Designing a minibinder for a FlgD Ig-like domain

A protein surface made of strands and loops poses a mixed chemical problem. Oily side chains lie beside polar and charged ones, and a helical binder has to cover the former while leaving the latter with either water or a bonding partner. Here that surface belongs to a FlgD Ig-like domain-containing protein from unclassified Elusimicrobiota, and the sequence shown may be just one domain of it.

Target: MAALAILCAGTLRAEGNPVQYLPGMAASGGLPREIITDLTNYPNPFDSRKPGMEGQTLISYMLAKDAKVSVEVYGLLGHRVRSWEFTAGANGGRQGSNLITWDGTNDAGRKVSKGGYLAQIVIETPETTVTAVRKIGVIH

Starting binder, 79 residues: SEEEEKQLLGFGKQFIKDMEREEVQKAVEKMSPEFREEFEKTKKQLKELKKGGFSLEEIRDTIHKGMLVIDKVYDALNQ

Folding the sequences together gives this model.
């Protein structure tokens, strides 16, 4: 298709961490070109049954400015397993580096099954809403 | 907070341990000279966190950089 897949959320990359661009977003007017960059997690995959820090994954991203952020983890069949909400300026929604841990548990505190998961980061500013995604593997 | 700092420093120690694994070191030796320099610089920065005197923002930035560097090496290892 001419008919190129229109990049709606900037999540269409062939490999590695996605680069989060909004469709039509440009560096015009001196505003940041990218509201969220460098979304990654480590370890990936991670073994959620290991003790301490080895049983957790650290999700990290950079924000160009303070913003309201929702982080949600979904199973590949589309059900949400975990969520966090962060206010602008607090950890999770601050300009600069943000780091969130996930221990592989759902909202009820029970460990999720091994498999693939999708972490969705939704960034809300007065001007726009941006979504970024990262695939996270859980092993046992 | 003091708890967040302790947690992040703990991740930093784990990152250093992972970066010093033989298979990681061998993989880094096969990557570009620019990346090898960045990898060693980042490992040094992680080790320096132990000295104290860093703001929480500086610690977060260093941990984030460590995550990016390690992720690239592990991508190479898994190909």
């Amino acid at each position: 298709m001419a008919a190129l897949a229109i990049l709606c959320a900037g999540t269409l990359r062939a490999e590695g961490n996605p680069v989060q661009y909004l469709p039509g977003m440009a560096a015009s007017g001196g505003l940041p070109r990218e509201i969220i960059t460098d979304l990654t997690n480590y370890p990936n995959p991670f073994d959620s049954r290991k003790p301490g820090m080895e049983g957790q994954t650290l999700i990290s991203y950079m924000l160009a400015k303070d913003a309201k952020v929702s982080v949600e983890v979904y199973g590949l069949l589309g059900h949400r397993v975990r969520s966090w909400e962060f206010t602008a300026g607090a950890n999770g929604g601050r300009q600069g580096s943000n780091l969130i841990t996930w221990d592989g548990t759902n909202d009820a505190g029970r460990k999720v099954s091994k498999g693939g998961y999708l972490a969705q980061i939704v960034i809300e500013t007065p001007e726009t809403t941006v979504t970024a995604v990262r695939k996270i593997g859980v092993i046992h | 907070s003091e708890e967040e700092e302790k947690q992040l420093l703990g991740f930093g120690k784990q990152f250093i341990k992972d970066m010093e694994r033989e298979e990681v070191q061998k993989a880094v030796e096969k990557m570009s000279p620019e990346f090898r320099e960045e990898f060693e610089k980042t490992k040094k920065q992680l080790k320096e966190l132990k000295k104290g005197g860093f703001s929480l923002e500086e610690i977060r930035d260093t941990i984030h950089k460590g995550m990016l560097v390690i992720d690239k090496v592990y991508d190479a290892l898994n190909q």

All structures here are predicted, and the binding outcomes are computed from them rather than measured. The binder meets the target through helices 1 and 4. Each candidate makes changes to the parent sequence, meaning the best design so far, and is compared with it.

Candidate 1. What happens with F11I, Q14Y, D61H and H64Y? The binder's Phe11 rests on target Met53, Leu58 and Thr101, and Gln14 grazes target Glu54. Its Asp61 hydrogen-bonds to target Ser97, while His64 bonds to target Ser60 and lies against Asp38, Tyr61 and Met62. Result: Predicted binding is greatly reduced, and the parent stays. The model cannot place this binder reliably, so the contacts offer no explanation and no single change can be blamed.

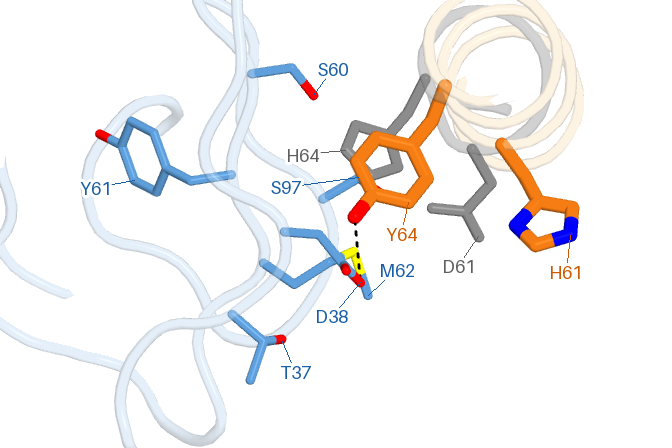
H64Y and D61H near target Asp38, Ser60, Met62 and Ser97, with old side chains in gray, new ones in orange and target residues in blue. Throughout, dashed lines are the polar contacts of just the one model drawn; the discussion ignores those that don't recur across predictions.

Candidate 2. How do R60D and L68K fare? The binder's Arg60 lies on target Leu99, close to the like charge of target Arg94, and Leu68 covers target Asp38 and Thr40. Result: The candidate is predicted to bind more weakly and is dropped. Its position on the target is uncertain. Both new charges look complementary on paper, but any benefit may be outweighed by the loss of nonpolar contact.

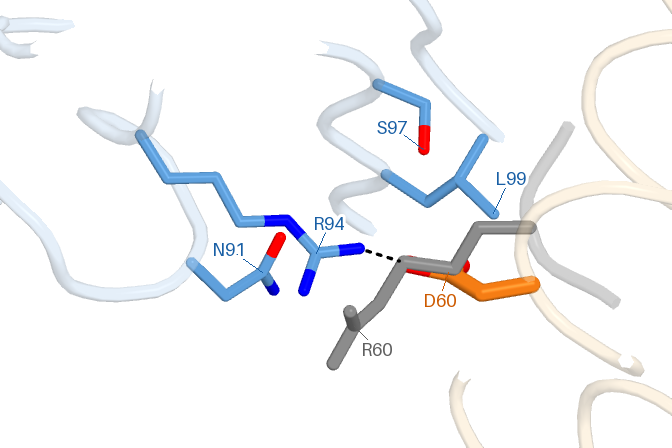
R60D near target Asn91, Arg94, Ser97 and Leu99.

Candidate 3. What do F11Y and Q14M do? The binder's Phe11 sits on target Met53, Leu58 and Thr101, whereas Gln14 only brushes target Glu54. Result: The pair is expected to enhance affinity, and this becomes the parent sequence. Tyr11 keeps target Met53 and Leu58, and Met14 reaches target Tyr42, Met53 and Glu54. The binder's Asp18 also settles against target Tyr42. A flexible, oily methionine plausibly suits this patch better than an amide, though the two changes are not separated.

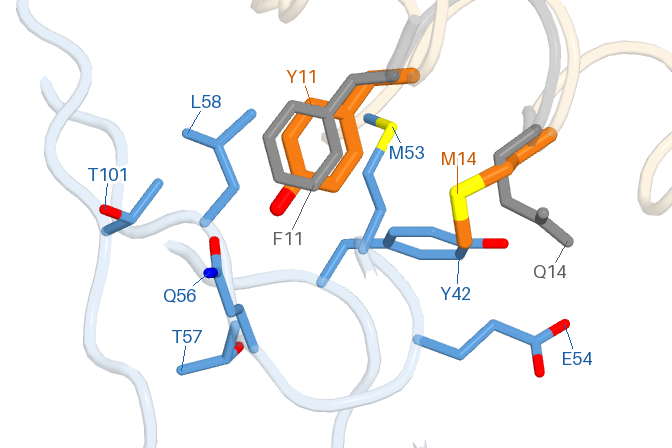
F11Y and Q14M near target Tyr42, Met53, Glu54 and Leu58.

Candidate 4. What follows from F15W and D61L? The binder's Phe15 contacts target Tyr42, and Asp61 hydrogen-bonds to target Ser97. Result: Predicted binding is essentially unchanged, so the parent is retained. Trp15 stays on target Tyr42, and Leu61 trades the hydrogen bond for contact with target Met62. Elsewhere, binder Tyr11 bonds to target Gln56 and binder Tyr74 meets Tyr42, but binder Asp71 loses its bond to target Thr40. Gains and losses may cancel.

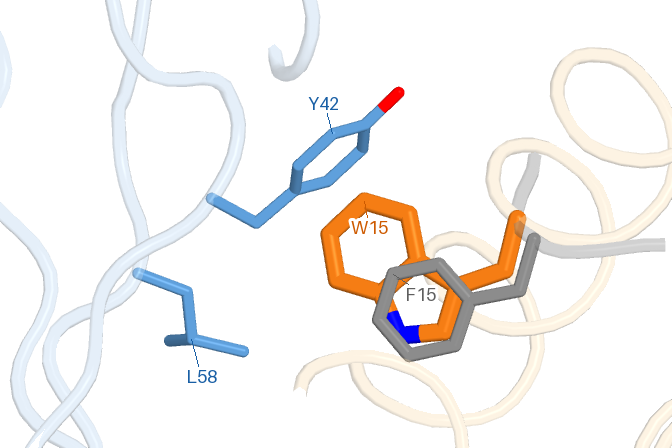
F15W beside target Tyr42 and Leu58.

Candidate 5. Does Q7L matter? The binder's Gln7 makes only glancing contact with target Met53, Gln56 and Thr101. Result: This candidate is expected to be a stronger binder and takes over as parent. Leu7 nestles against target Met53, while binder Leu8 gains target Leu99 and binder Tyr11 gains target Tyr42. The improvement belongs to this one change, probably because leucine covers the methionine's nonpolar surface better than glutamine does.

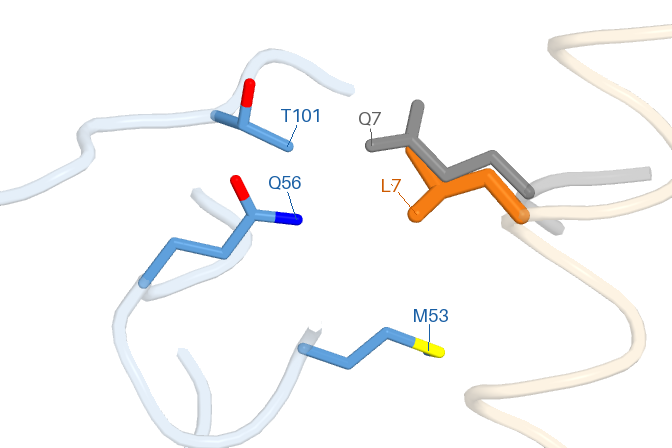
Q7L near target Met53, Gln56 and Thr101.

Candidate 6. What is the effect of F15L and R60G? The binder's Phe15 leans on target Tyr42, and Arg60 lies against target Leu99 and the similarly charged Arg94. Result: Predicted binding is improved, and both changes carry forward. The binder shifts, with Leu15 still on target Tyr42 and Gly60 scarcely reaching target Ser97 and Leu99. Binder Met14 gains a backbone hydrogen bond with Tyr42 and contact with target Pro43, although binder Asp71 loses its bond to target Thr40. A better seating of helix 1 or relief of charge repulsion could be responsible.

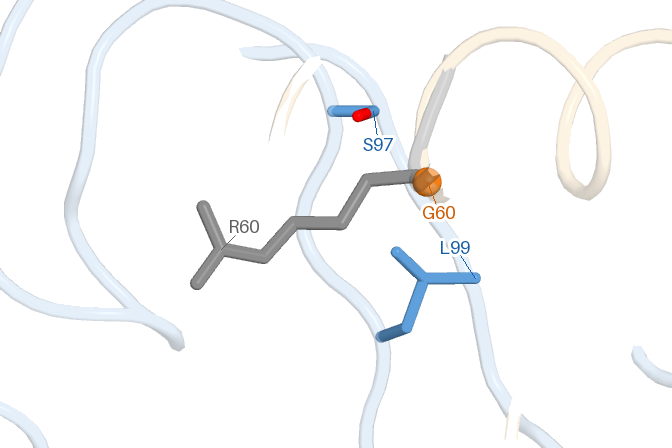
R60G near target Ser97 and Leu99, with the old binder laid onto the new pose.

Candidate 7. How does the binder respond to E4Y, H64Q, L68M and D71H? Its Glu4 grazes target Asn91, and His64 bonds to target Ser60 amid Asp38, Tyr61 and Met62. Its Leu68 covers target Asp38 and Thr40, and Asp71 forms a salt bridge with target Arg134. Result: The model finds it far less likely to bind, and the parent stands. Tyr4 bonds to target Asn91 and the Leu99 backbone, Gln64 bonds to the target Asp38 backbone, and Met68 keeps leucine's partners. The Ser60 bond and the salt bridge disappear, however, and may be worth more than the new bonds.

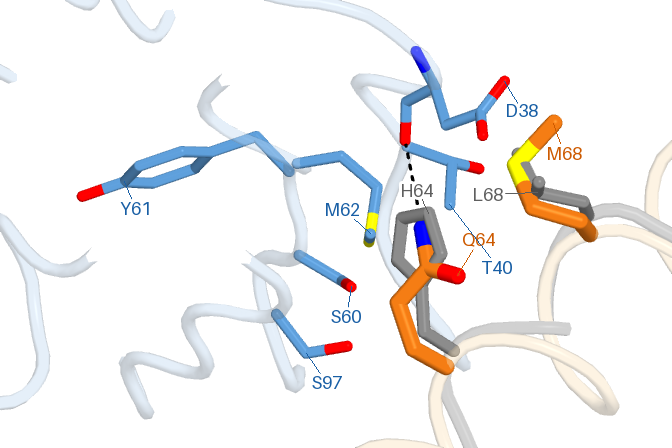
H64Q and L68M near target Asp38, Thr40, Ser60 and Met62.

Candidate 8. What comes of E48K, G60R, M67S and D75N? The binder's Glu48, on helix 3, and Asp75 have no lasting target contact, and Gly60 skims target Ser97 and Leu99. Its Met67 spreads over target Thr40, Asn41, Tyr42, Leu58 and Ser60. Result: The candidate is predicted to bind more tightly and becomes the parent. Arg60 returns to target Leu99 despite nearby Arg94, Ser67 touches the target only lightly, Asn75 brushes target Glu15, and Lys48 stays clear. Binder Leu15 gains a backbone hydrogen bond with target Tyr42, and binder Leu8 moves from target Leu99 to Leu58. The small serine may let the helices settle, but no change is isolated.

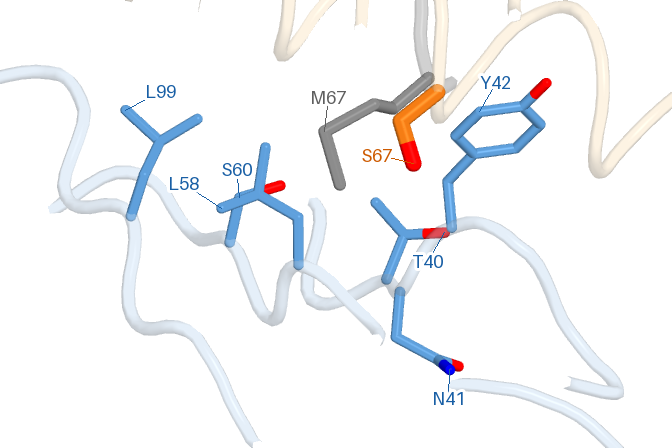
M67S near target Thr40, Asn41, Tyr42, Leu58 and Ser60.

Candidate 9. What happens with L7Y, G10L, Y11W and L15M? The binder's Leu7 contacts target Met53, which Gly10 only grazes. Its Tyr11 spans target Tyr42, Met53 and Leu58, and Leu15 rests on Tyr42 with a backbone hydrogen bond. Result: Predicted affinity is about the same, and the parent is kept. Tyr7 adds a bond to target Gln56, Leu10 meets Met53, and Trp11 extends to target Pro43, Gln56 and Thr57. Binder Ser67 also bonds to target Thr40. Possibly offsetting this, Met15 lacks the backbone bond, and binder Leu8 and Met14 lose target Leu58 and Pro43, respectively.

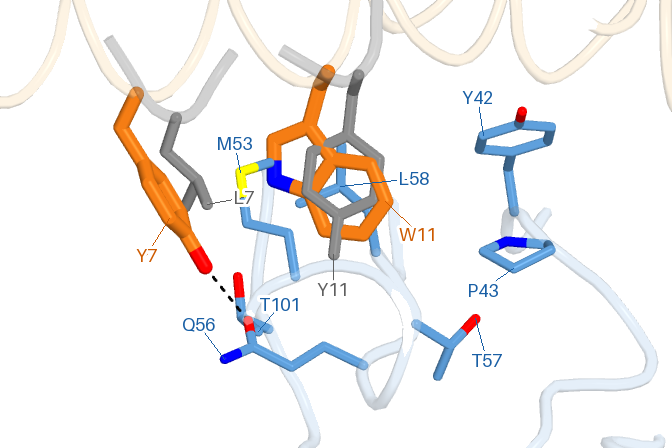
Y11W and L7Y near target Tyr42, Met53, Gln56 and Leu58.

Candidate 10. How do L7W and D71G fare? The binder's Leu7 sits on target Met53, and Asp71 pairs with target Arg134. Result: These changes are expected to reduce affinity and are not kept. Trp7 covers target Met53, Gln56 and Thr101, but Gly71 makes no lasting contact, and binder Leu8 leaves target Leu58. The missing salt bridge is a plausible cause, as is glycine's tendency to loosen a helix, though the tryptophan may contribute.

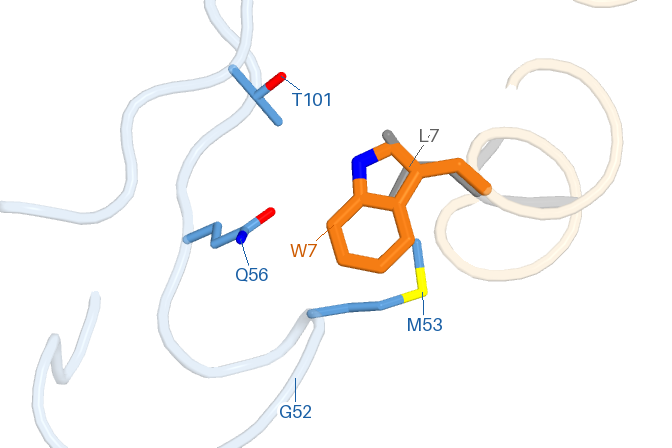
L7W near target Met53, Gln56 and Thr101.

Candidate 11. What does L15D do? The binder's Leu15 lies against target Tyr42 and shares a backbone hydrogen bond with it. Result: Predicted binding is sharply reduced, leaving the parent in place. Asp15 holds no steady contact and the binder shifts, costing its Met14 the backbone bond with Tyr42 and its Leu8 the contact with target Leu58. A carboxylate is costly to strip of water, which probably makes it a poor neighbor for the aromatic ring.

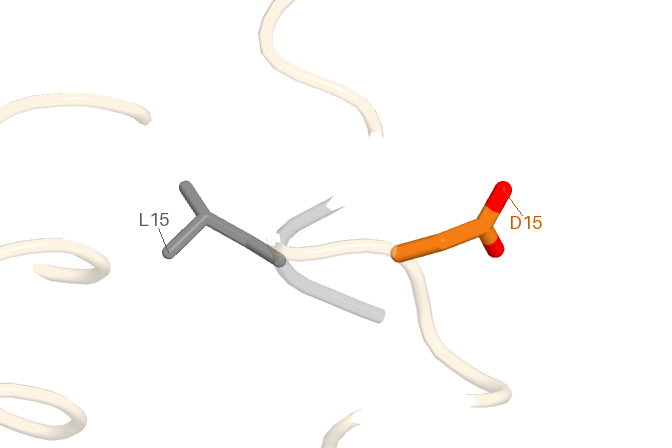
L15D, with the old binder laid onto the new pose and no target residue close enough to be drawn.

Candidate 12. What follows from L15H and S67L? The binder's Leu15 has side-chain contact and a backbone bond with target Tyr42, while Ser67 lightly touches target Thr40, Asn41, Tyr42 and Ser60. Result: This is expected to be a much weaker binder and is set aside. His15 keeps the contact but not the bond, and Leu67 presses on target Asn41, Tyr42 and Leu58. Binder Leu8 loses Leu58, and binder Tyr11 loses Tyr42. The branched leucine may crowd helix 1, or histidine may be too polar here.

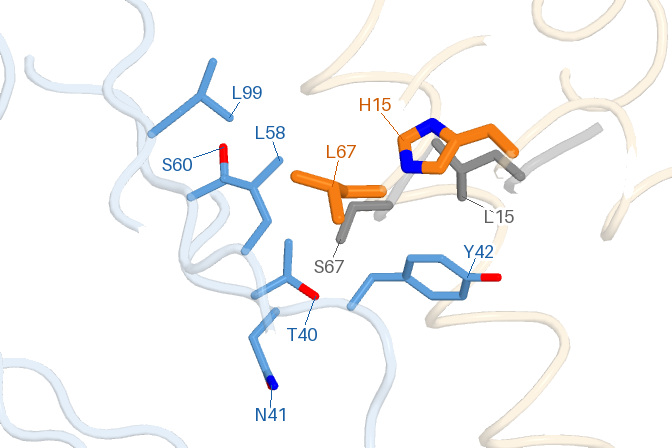
S67L and L15H near target Thr40, Asn41, Tyr42 and Leu58.

Candidate 13. Does Y11F matter? The binder's Tyr11 lies across target Tyr42, Met53 and Leu58. Result: Predicted binding is effectively unchanged, and the parent keeps its tyrosine. Phe11 touches the same residues, so the ring appears to do the work without the hydroxyl. This hints that Met14 drove the gain in candidate 3, although the surrounding sequence has since changed.

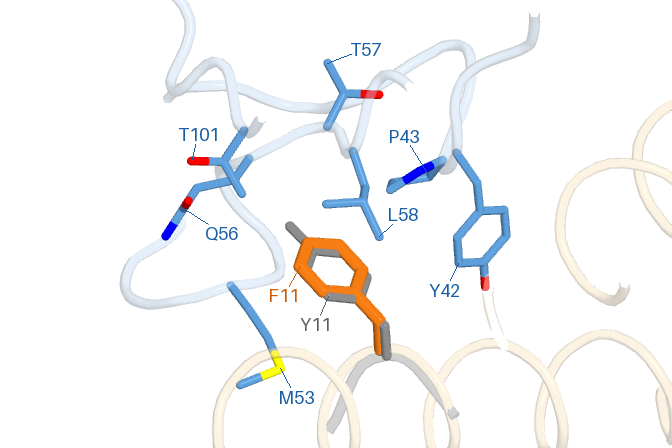
Y11F near target Tyr42, Met53 and Leu58.

Candidate 14. What is the effect of L8M? The binder's Leu8 rests against target Leu58. Result: The candidate is about as likely to bind, by the model, and the parent remains. Met8 makes the same contact, suggesting that either of these similarly sized nonpolar side chains will serve.

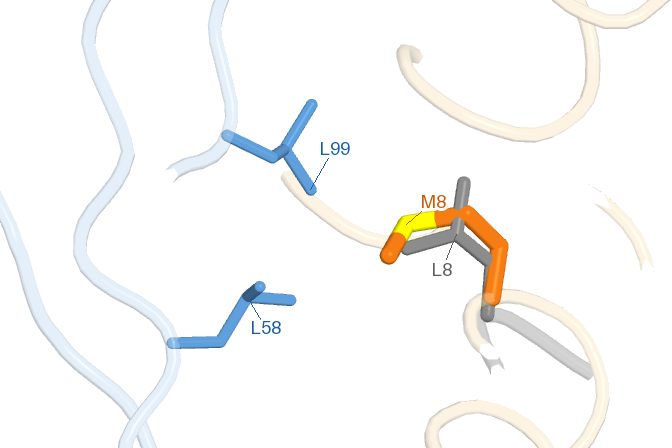
L8M beside target Leu58 and Leu99.

Candidate 15. What comes of L68Y and D71E? The binder's Leu68 covers target Asp38 and Thr40, and Asp71 is salt-bridged to target Arg134. Result: The candidate is predicted to bind more weakly and goes no further. Glu71 preserves the salt bridge and adds a hydrogen bond to target Thr40, while Tyr68 contacts only Asp38. Losing leucine's fit over Thr40 may be the cost, or the longer glutamate may be harder to hold in place.

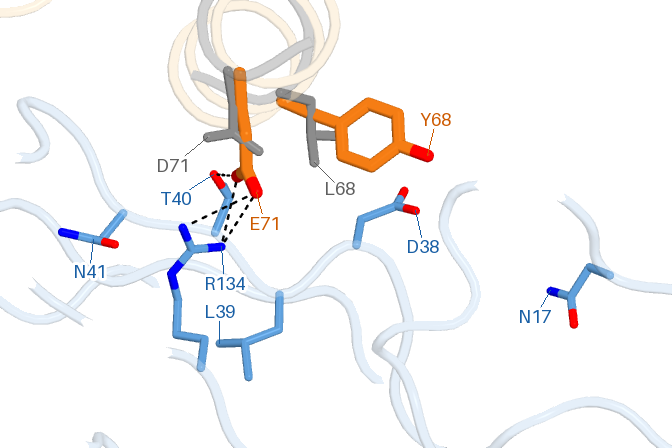
D71E and L68Y near target Asp38, Thr40 and Arg134.

Candidate 16. How does the binder respond to S67Y? Its Ser67 is in slight contact with target Thr40, Asn41, Tyr42 and Ser60. Result: The change is expected to reduce affinity greatly and is discarded. No dependable bound arrangement emerges, so there are no new contacts to read. A rigid ring probably cannot fit a space that accepted serine and, earlier, a flexible methionine.

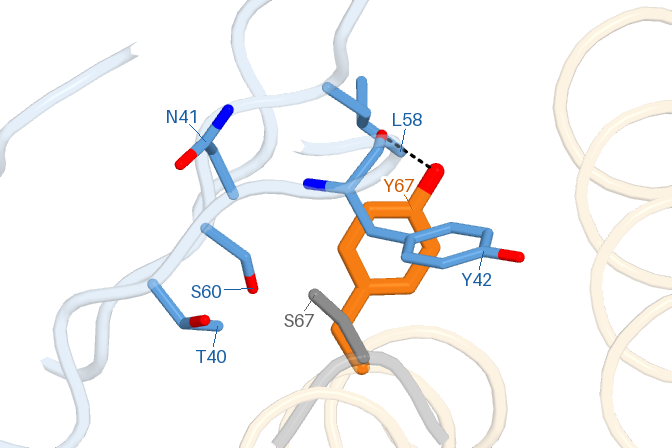
S67Y near target Thr40, Asn41, Tyr42, Leu58 and Ser60.

Candidate 17. What do L68N and D71T do? The binder's Leu68 lies over target Asp38 and Thr40, and Asp71 pairs with the charge of target Arg134. Result: Predicted binding is much reduced, so the parent holds. Asn68 keeps both neighbors and bonds to the target Asp38 backbone, and Thr71 bonds to target Thr40. These neutral hydrogen bonds apparently cannot replace the combination of a salt bridge and a nonpolar cover.

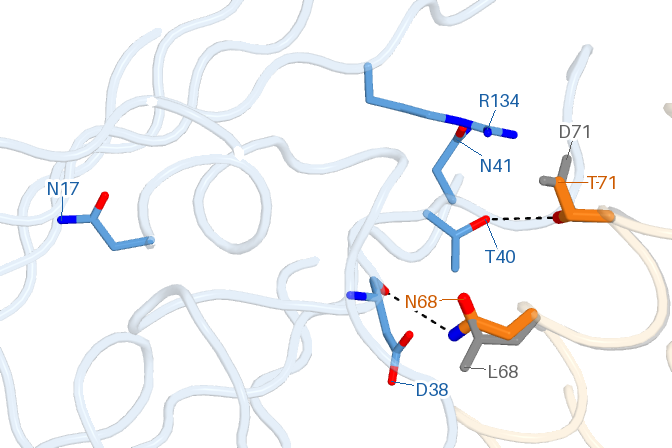
L68N and D71T near target Asp38, Thr40 and Arg134.

Candidate 18. What happens with M14W and D61N? The binder's Met14 touches target Tyr42, Pro43, Met53 and Glu54 and has a backbone bond with Tyr42. Its Asp61 hydrogen-bonds to target Ser97. Result: The model rates this candidate less likely to bind, and it is not carried forward. Trp14 and Asn61 keep all those interactions, so the contacts do not explain the decline.

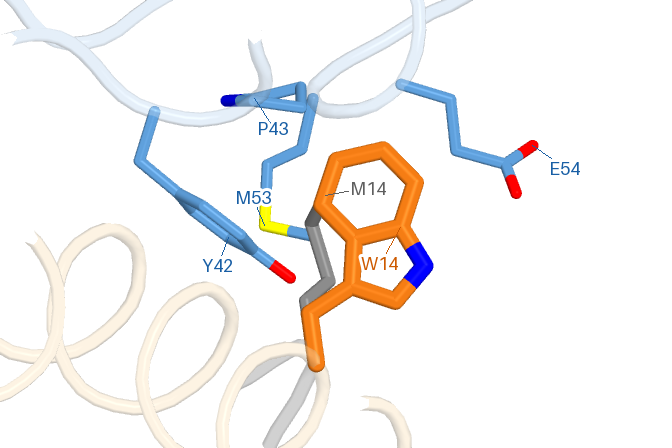
M14W near target Tyr42, Pro43, Met53 and Glu54.

Candidate 19. How do D18V and L68E fare? The binder's Asp18 rests against target Tyr42 and hydrogen-bonds to it, while Leu68 covers target Asp38 and Thr40. Result: The candidate is predicted to bind far more weakly, and the parent is retained. Its placement is too uncertain to interpret. Valine's side chain cannot make the hydrogen bond, and glutamate would bring a negative charge toward target Asp38, so either could be at fault.

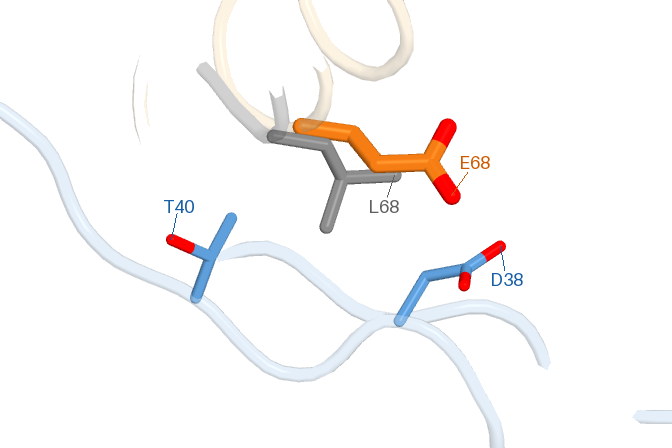
L68E beside target Asp38 and Thr40.

The best design overall is candidate 8, which differs from the start by Q7L, F11Y, Q14M, F15L, E48K, M67S and D75N. It is predicted to bind far more tightly than the starting binder, and its modelled interface is confident.

Final binder: SEEEEKLLLGYGKMLIKDMEREEVQKAVEKMSPEFREEFEKTKKQLKKLKKGGFSLEEIRDTIHKGSLVIDKVYNALNQ

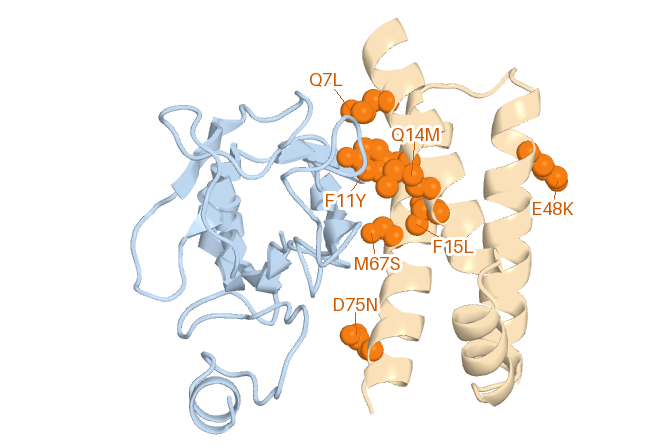
The whole final complex, with the target in pale blue, the binder in pale orange and the side chains that differ from the start as orange spheres.

What does this target want from a binder? On helix 1, the predictions favor a nonpolar face over target Tyr42, Met53 and Leu58. That means leucine at binder position 7, leucine or methionine at 8, tyrosine or phenylalanine at 11, methionine at 14 and leucine at 15. Binder Asp18 adds a hydrogen bond to target Tyr42, which is also contacted by binder Ile70.

On helix 4, the predictions favor a mixed surface. Binder Arg60 and Ile63 cover target Leu99, binder Asp61 bonds to target Ser97, and binder His64 bonds to target Ser60 and the Asp38 backbone. A small serine sits at binder position 67, binder Leu68 covers target Asp38 and Thr40, and binder Asp71 pairs with target Arg134. These preferences are less certain, because most were tested only alongside other changes.

The clearest things to avoid are aspartate at binder position 15 and tyrosine at 67, each enough by itself to reduce predicted binding greatly. Every candidate that replaces binder His64, Leu68 or Asp71 is also predicted to be weaker. The predictions favor preserving the fit around target Tyr42 and the salt bridge to target Arg134 over simply adding bulk or hydrogen bonds.